# Designing a minibinder against desulfoferrodoxin

The binder covers a patch of strands, loops and a short helical stretch on bacterial desulfoferrodoxin, where nonpolar side chains lie among charged ones and histidines.

Target sequence: MCKEPKFLVCKHCGNMVSMIHESGVEMICCGDPMTVMIPNTTDAAQEKHVPVITVNGTTVTVDIGSAPHPMTPEHHIEWIFLETAEGRQRKCLAQDGKPQAVFELTAGDKVISAYEYCNLHGLWKAAL

The starting design, a helical minibinder of 88 residues: GMSWEELEEFQEEIMDEFGVHDEGRFWVFKYLISMGLEELAVEIAKETADKYGLEGEERERFVEKAKRFIEEYRKFIERMDREEREEQ

Computed backbone of the complex, before any changes:
């Protein structure tokens, strides 16, 4: 089973990565260790940011959030990331689209969690 | 305070005035402000000036304008957060 998703960001250049395999050695970017992004830590409306996961058969719909998040150039969701037992999927969102992503799973796969990144309010997560 | 369009224009003006065409650094300023780390954003602004070889008066002017951008962006986020809560 894959380990829990981990997102890192460089405080100097803004490179953002997710770890596939962790050796225990710090990831260095621009001369310094990258910063681990911690979800659900900004003071913002939880009902607009916490992902809502709906599973119907092998189709998974992730809405951001229970009250729809704005999708404007100044305030939007950039991407949605789905963690499942068998893998990971990430979908980029158009700034003027729906605050939603739809994922298809293979039979027998199971949803574990979903993440989203808001340009103003950072990383947010919901787990099943 | 500044609108989103004014903030984008101000960012472009700073980059053009000082030859700091580094959208990644301005993304980091915004990220750090979003995380409540304004003091760190100012430190990164100083680092950015050094990276681009800005010295003396020119360096001081860049840091001053970057600090103003950081302050105005913080105010913008605070207004967006206030408006978002009022919509509920």
């Amino acid at each position: 089973m894959c380990k829990e998703p981990k997102f890192l960001v460089c405080k100097h250049c803004g490179n953002m990565v997710s770890m596939i395999h962790e050796s225990g050695v710090e990831m260095i970017c621009c001369g310094d260790p990258m910063t681990v992004m911690i979800p659900n830590t900004t003071d913002a409306a939880q009902e607009k940011h916490v992902p809502v996961i709906t599973v119907n058969g092998t189709t998974v719909t992730v809405d951001i959030g229970s009250a729809p998040h704005p999708m404007t150039p100044e305030h939007h969701i950039e991407w949605i990331f789905l963690e499942t037992a068998e893998g990971r999927q990430r979908k980029c969102l158009a700034q003027d689209g729906k605050p939603q992503a739809v994922f298809e799973l293979t039979a027998g796969d199971k949803v574990i969690s979903a993440y989203e990144y808001c340009n103003l309010h950072g990383l947010w997560k919901a787990a099943l | 305070g500044m609108s989103w369009e004014e903030l984008e224009e101000f960012q472009e003006e700073i980059m053009d005035e000082f030859g700091v065409h580094d959208e990644g650094r301005f993304w980091v300023f915004k990220y750090l402000i979003s995380m409540g780390l304004e003091e760190l954003a100012v430190e990164i602004a100083k680092e950015t000036a050094d990276k681009y070889g800005l010295e003396g008066e020119e360096r001081e002017r860049f840091v001053e304008k970057a600090k103003r951008f950081i302050e105005e962006y913080r105010k913008f986020i605070e207004r967006m957060d206030r408006e978002e809560r009022e919509e509920q």

All structures and effects on binding are computed, not measured. Each trial makes one mutation in the running best, and only improvements are carried forward.

## Helix 2 and the target's strands and loops

Q: Met35, in binder helix 2, rests against target Thr42. Is binding impaired by M35L?

A: Yes, predicted binding is impaired. The complex cannot be modelled reliably, so no contacts are available to explain why.

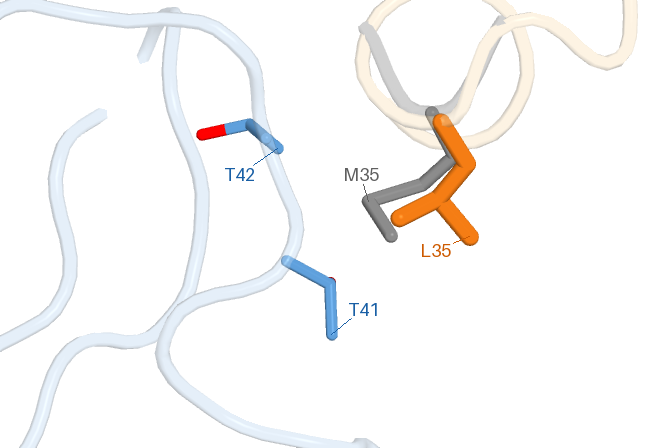
M35L beside target Thr41 and Thr42, with the old side chain gray, the new one orange and target residues blue. Each close-up shows one of several predicted models, with close polar atoms joined by dashes; the text goes by what most predictions agree on, which may be fewer bonds.

Q: Binder Tyr31, also in helix 2, lies against Val9 on a target strand. Is Y31R a favorable change?

A: No, it is predicted to be highly unfavorable, and the binder's placement becomes uncertain. A charged arginine is probably a poor substitute for an aromatic ring over nonpolar valine.

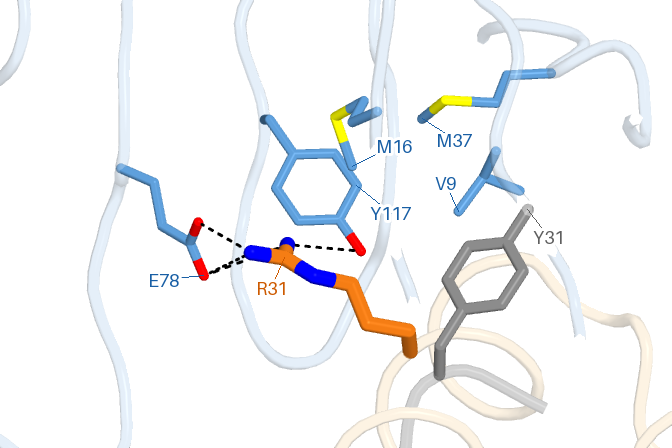
Y31R with target Val9, Met16, Met37, Glu78 and Tyr117.

Q: Arg25, in binder helix 2, touches target His12 and hydrogen-bonds to its backbone. Does R25Y improve affinity?

A: No, predicted affinity drops, and no dependable arrangement emerges. Tyrosine may be unable to reach the backbone as flexible arginine does.

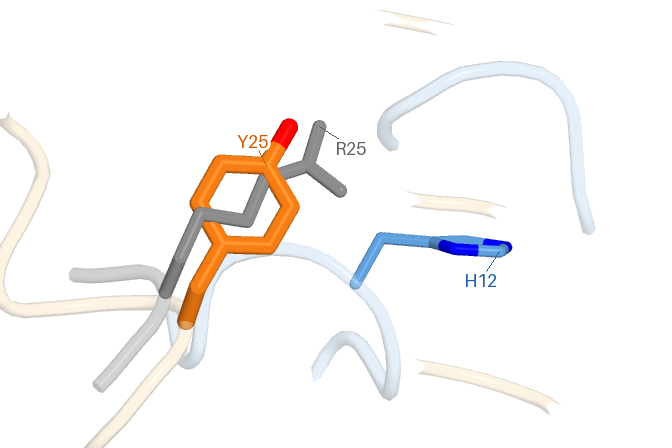
R25Y beside target His12.

Q: Binder Met35 meets the target at Thr42. Does M35Q give a stronger binder, a weaker one or no change?

A: Essentially no change is predicted. Glutamine only grazes target Thr41, Thr42 and Gly122, and binder Ser34 loses its hydrogen bond to the backbone of target Leu120. Since leucine fares worse, a slender, flexible shape may matter more here than hydrophobicity.

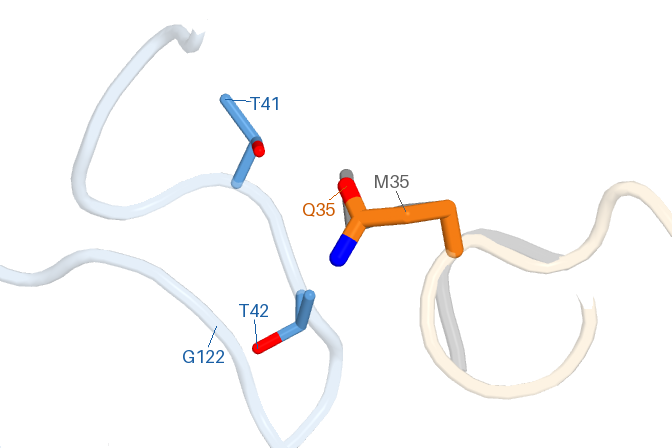
M35Q with target Thr41, Thr42 and Gly122.

## The tryptophans and the face of helix 4

Q: Trp4, in binder helix 1, covers target Pro73 and Glu74. Does W4Y give the target a stronger partner?

A: No, the predicted partner is about equivalent. Tyrosine covers the same pair, suggesting that either ring serves. Elsewhere, binder Tyr31 gains contact with target Tyr117, while binder Gln88 loses its packing against target Glu47.

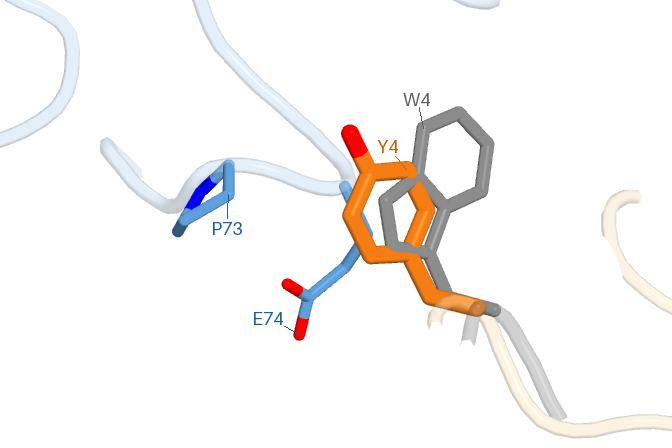
W4Y beside target Pro73 and Glu74.

Q: Met80, in binder helix 4, sits against target His75 and Leu120. Is there any binding benefit from M80I?

A: Yes, a predicted benefit, and M80I enters the running best. Isoleucine keeps both contacts, and binder Tyr73 now reaches target Leu120. A stiffer hydrophobic side chain may fit these loops more snugly.

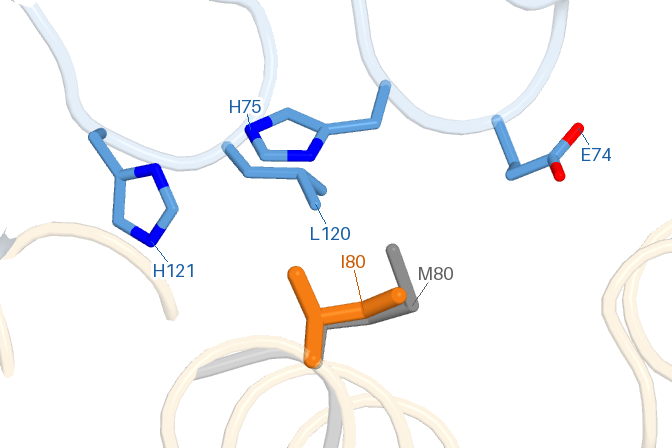
M80I with target Glu74, His75, Leu120 and His121.

Q: Trp27, in binder helix 2, spans target Val9, Gly14, Met16 and Tyr117. Is binding impaired by W27M?

A: Yes, predicted binding is severely impaired, with no trustworthy placement of the binder. Methionine probably cannot cover this largely nonpolar strand surface as the broad indole ring does.

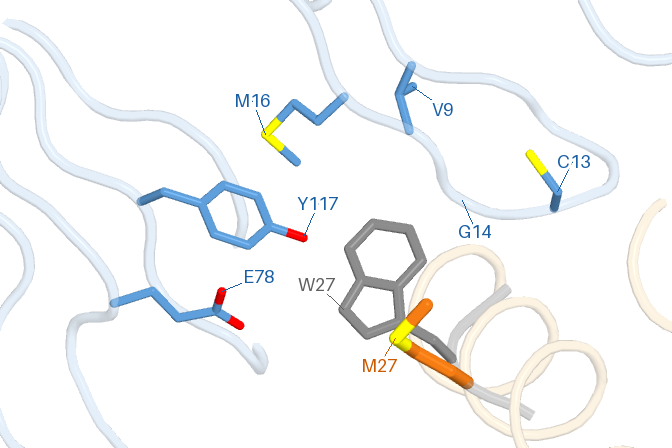
W27M with target residues including Val9, Gly14, Met16 and Tyr117.

## Around target Lys11 and Cys13

Q: Leu37, in the binder loop after helix 2, has no lasting contact with the target. Is L37E favorable for binding?

A: Yes, it is predicted to be favorable, and it joins M80I in the running best. Glutamate forms a salt bridge with target Lys11, the likely source of the gain. Binder Leu32 and Ile44 also pick up target Lys11 and His12, respectively, while binder Tyr73 leaves target Leu120.

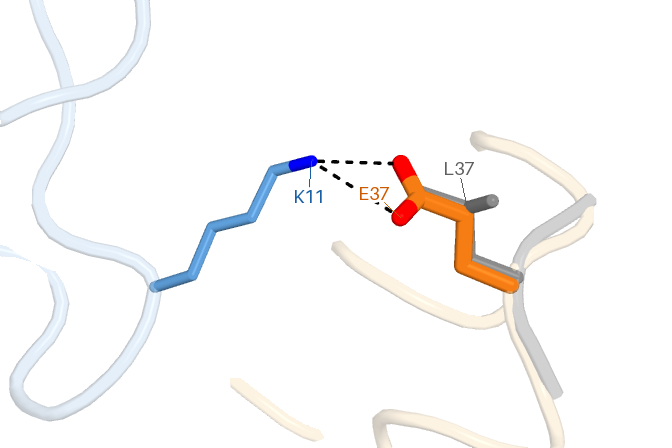
L37E beside target Lys11.

Q: Gly24, in binder helix 2, just brushes target Cys13. Does G24R improve affinity?

A: No, computed affinity drops. Arginine also only brushes the cysteine. Binder Ser34 and Ile77 gain contact with target Leu120, but binder Leu32 and Leu40 leave target Lys11, and its salt bridge breaks. The added bulk may shift the binder.

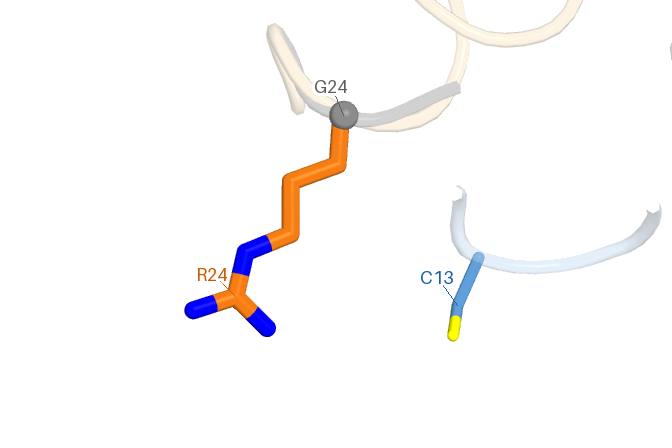
G24R beside target Cys13.

Q: Leu40, in binder helix 3, leans on target Lys11. Does L40R make the binder stronger, weaker or no different?

A: Predicted binding is about the same. Arginine keeps the contact but brings positive charge near the lysine, and binder Trp27 loses touch with target Tyr117. The retained packing may make the repulsion tolerable.

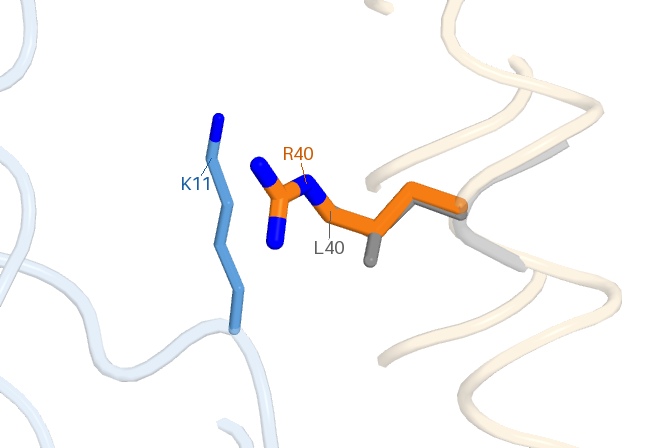
L40R beside target Lys11.

Q: Binder Gly24 makes only glancing contact with target Cys13. Does G24I give the target a stronger partner than the running best?

A: No, a much weaker one is predicted. Isoleucine does press against the cysteine, and binder Ser34 against target Leu120. However, target Lys11 loses binder Leu32 and the salt bridge, and binder Glu47 loses its packing with target His12. Both replacements disturb the lysine's contacts, suggesting that glycine's small size lets helix 2 seat closely.

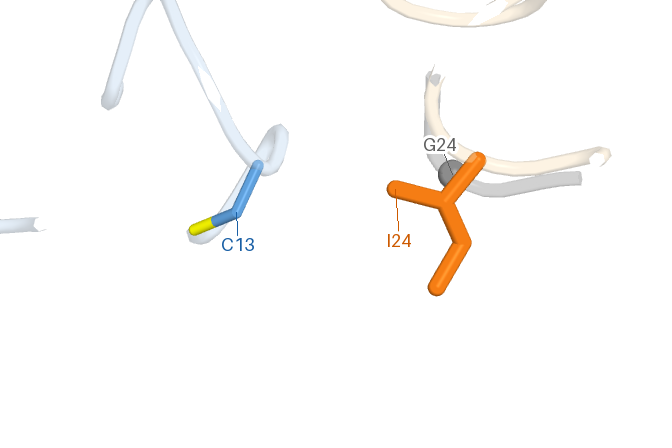
G24I beside target Cys13.

## Helix 4 and the binder's tail

Q: Phe76, in binder helix 4, lies against target Glu74. Is there any binding benefit from F76Y?

A: None, it is a predicted liability. Tyrosine keeps that contact, and binder Ser34 and Ile77 gain packing with target Leu120, so the contacts leave the decline unexplained.

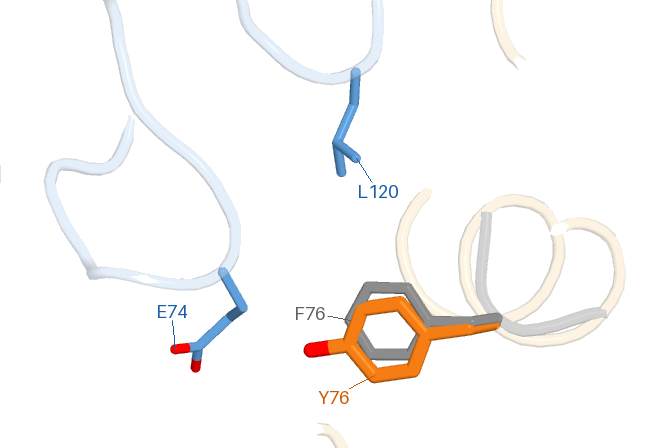
F76Y with target Glu74 and Leu120.

Q: The binder's terminal Gln88 hydrogen-bonds to target Glu47. Is binding impaired by Q88I?

A: No, predicted binding is preserved. Isoleucine gives up the bond and skims target Ala45 and Glu47, while binder Ile77 gains contact with target Leu120. A hydrogen bond at the chain's end probably contributes little.

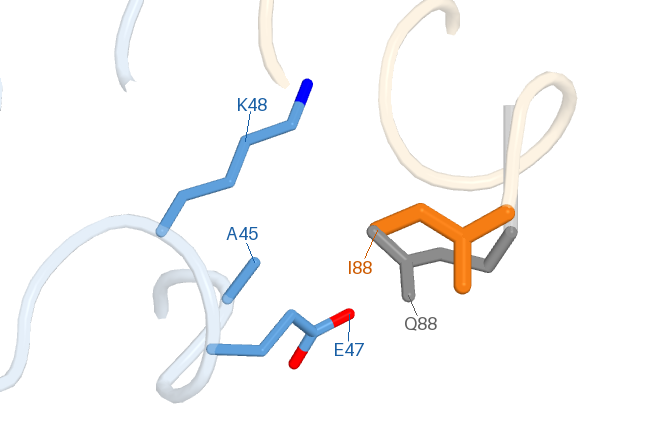
Q88I with target Ala45, Glu47 and Lys48.

## Around target Lys11 and His12

Q: The binder's own Glu47, in helix 3, touches and hydrogen-bonds to target His12. Is E47Q a favorable change?

A: No, it is predicted to be unfavorable. Glutamine keeps the hydrogen bond, but both it and binder Ile44 lose their packing against the histidine. A charged carboxylate may hold that ring better than a neutral amide.

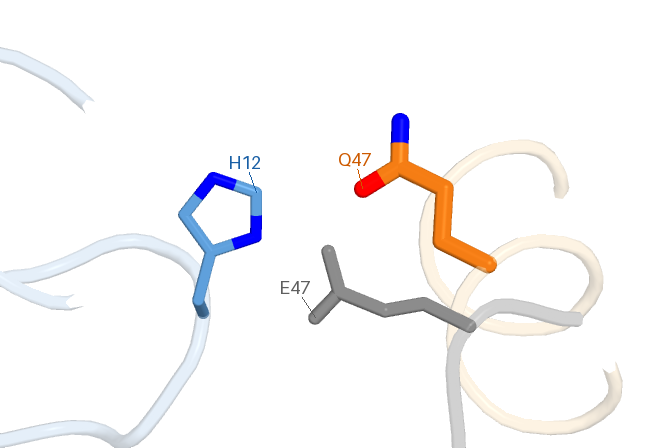
E47Q beside target His12.

Q: Ile44, in binder helix 3, rests on target His12. Does I44R improve affinity?

A: Yes, predicted affinity improves, and I44R is carried forward. Arginine keeps the contact and adds hydrogen bonds to target His12 and the backbone of target Lys11, although binder Leu40 leaves that lysine. Its reach and hydrogen-bond donors likely suit this polar loop.

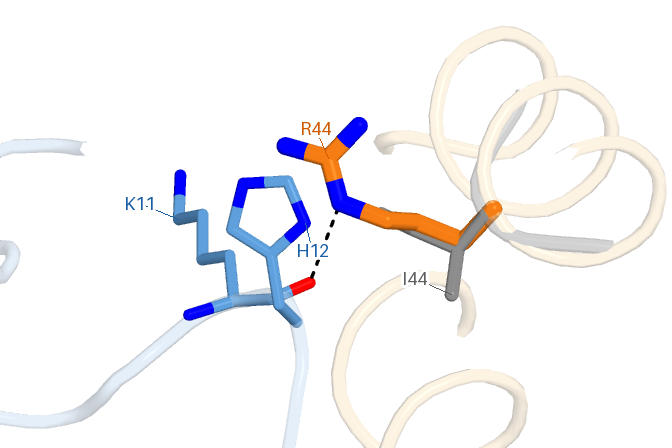
I44R with target Lys11 and His12.

Q: Binder Glu37 forms the salt bridge from its loop to target Lys11. Does E37W count as stronger, weaker or no change?

A: Far weaker, by prediction. Tryptophan lies against the lysine but cannot form a salt bridge. Glutamate outperforms both leucine and tryptophan here, which points to negative charge as the useful feature.

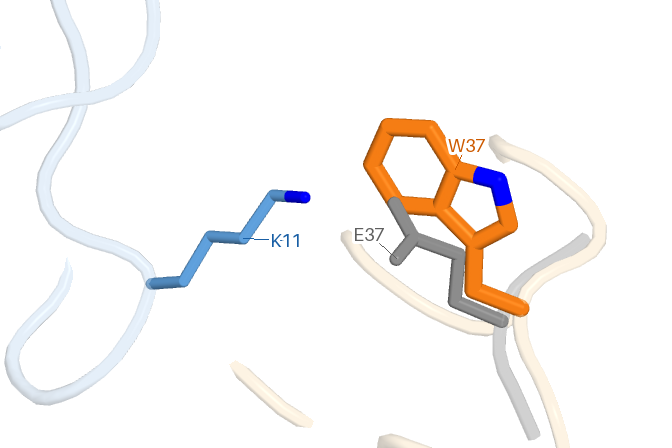
E37W beside target Lys11.

Q: Leu32, in binder helix 2, sits against target Lys11. Does L32K give the target a stronger partner?

A: No, the predicted partner is far weaker. The new lysine makes no stable target contact. Target Lys11 loses its salt bridge, and binder Arg44 loses both hydrogen bonds while its positive charge ends up near that target lysine. Binder Arg25 gains a hydrogen bond and packing with target His12, but crowded positive charges probably upset the network.

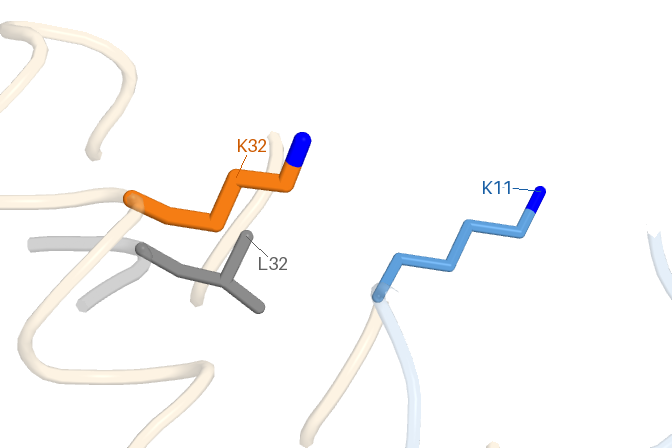
L32K beside target Lys11.

## The whole interface

The overall best design combines M80I, L37E and I44R. It is predicted to bind far better than the start, with a confidently modelled interface.

Final sequence: GMSWEELEEFQEEIMDEFGVHDEGRFWVFKYLISMGEEELAVERAKETADKYGLEGEERERFVEKAKRFIEEYRKFIERIDREEREEQ

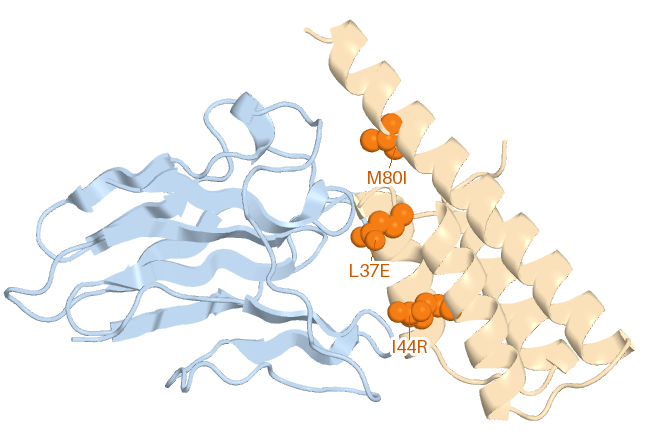
The final complex, with the target pale blue, the binder pale orange and the side chains changed by L37E, I44R and M80I as orange spheres.

The predictions favor aromatic rings at binder positions 27 and 31 over the target's strands, and isoleucine at 80 against target His75 and Leu120. Around target Lys11 and His12, they favor a binder with glutamates at 37 and 47, hydrogen-bonding arginines at 25 and 44, and nonpolar leucine at 32. Binder positions 4, 40 and 88 tolerate the replacements tried, and 35 accepts methionine or glutamine.

They argue against adding bulk at binder Gly24, placing lysine at 32, removing the rings at 27 or 31, or giving up the charge at 37 or 47. Even the conservative M35L and F76Y weaken predicted binding.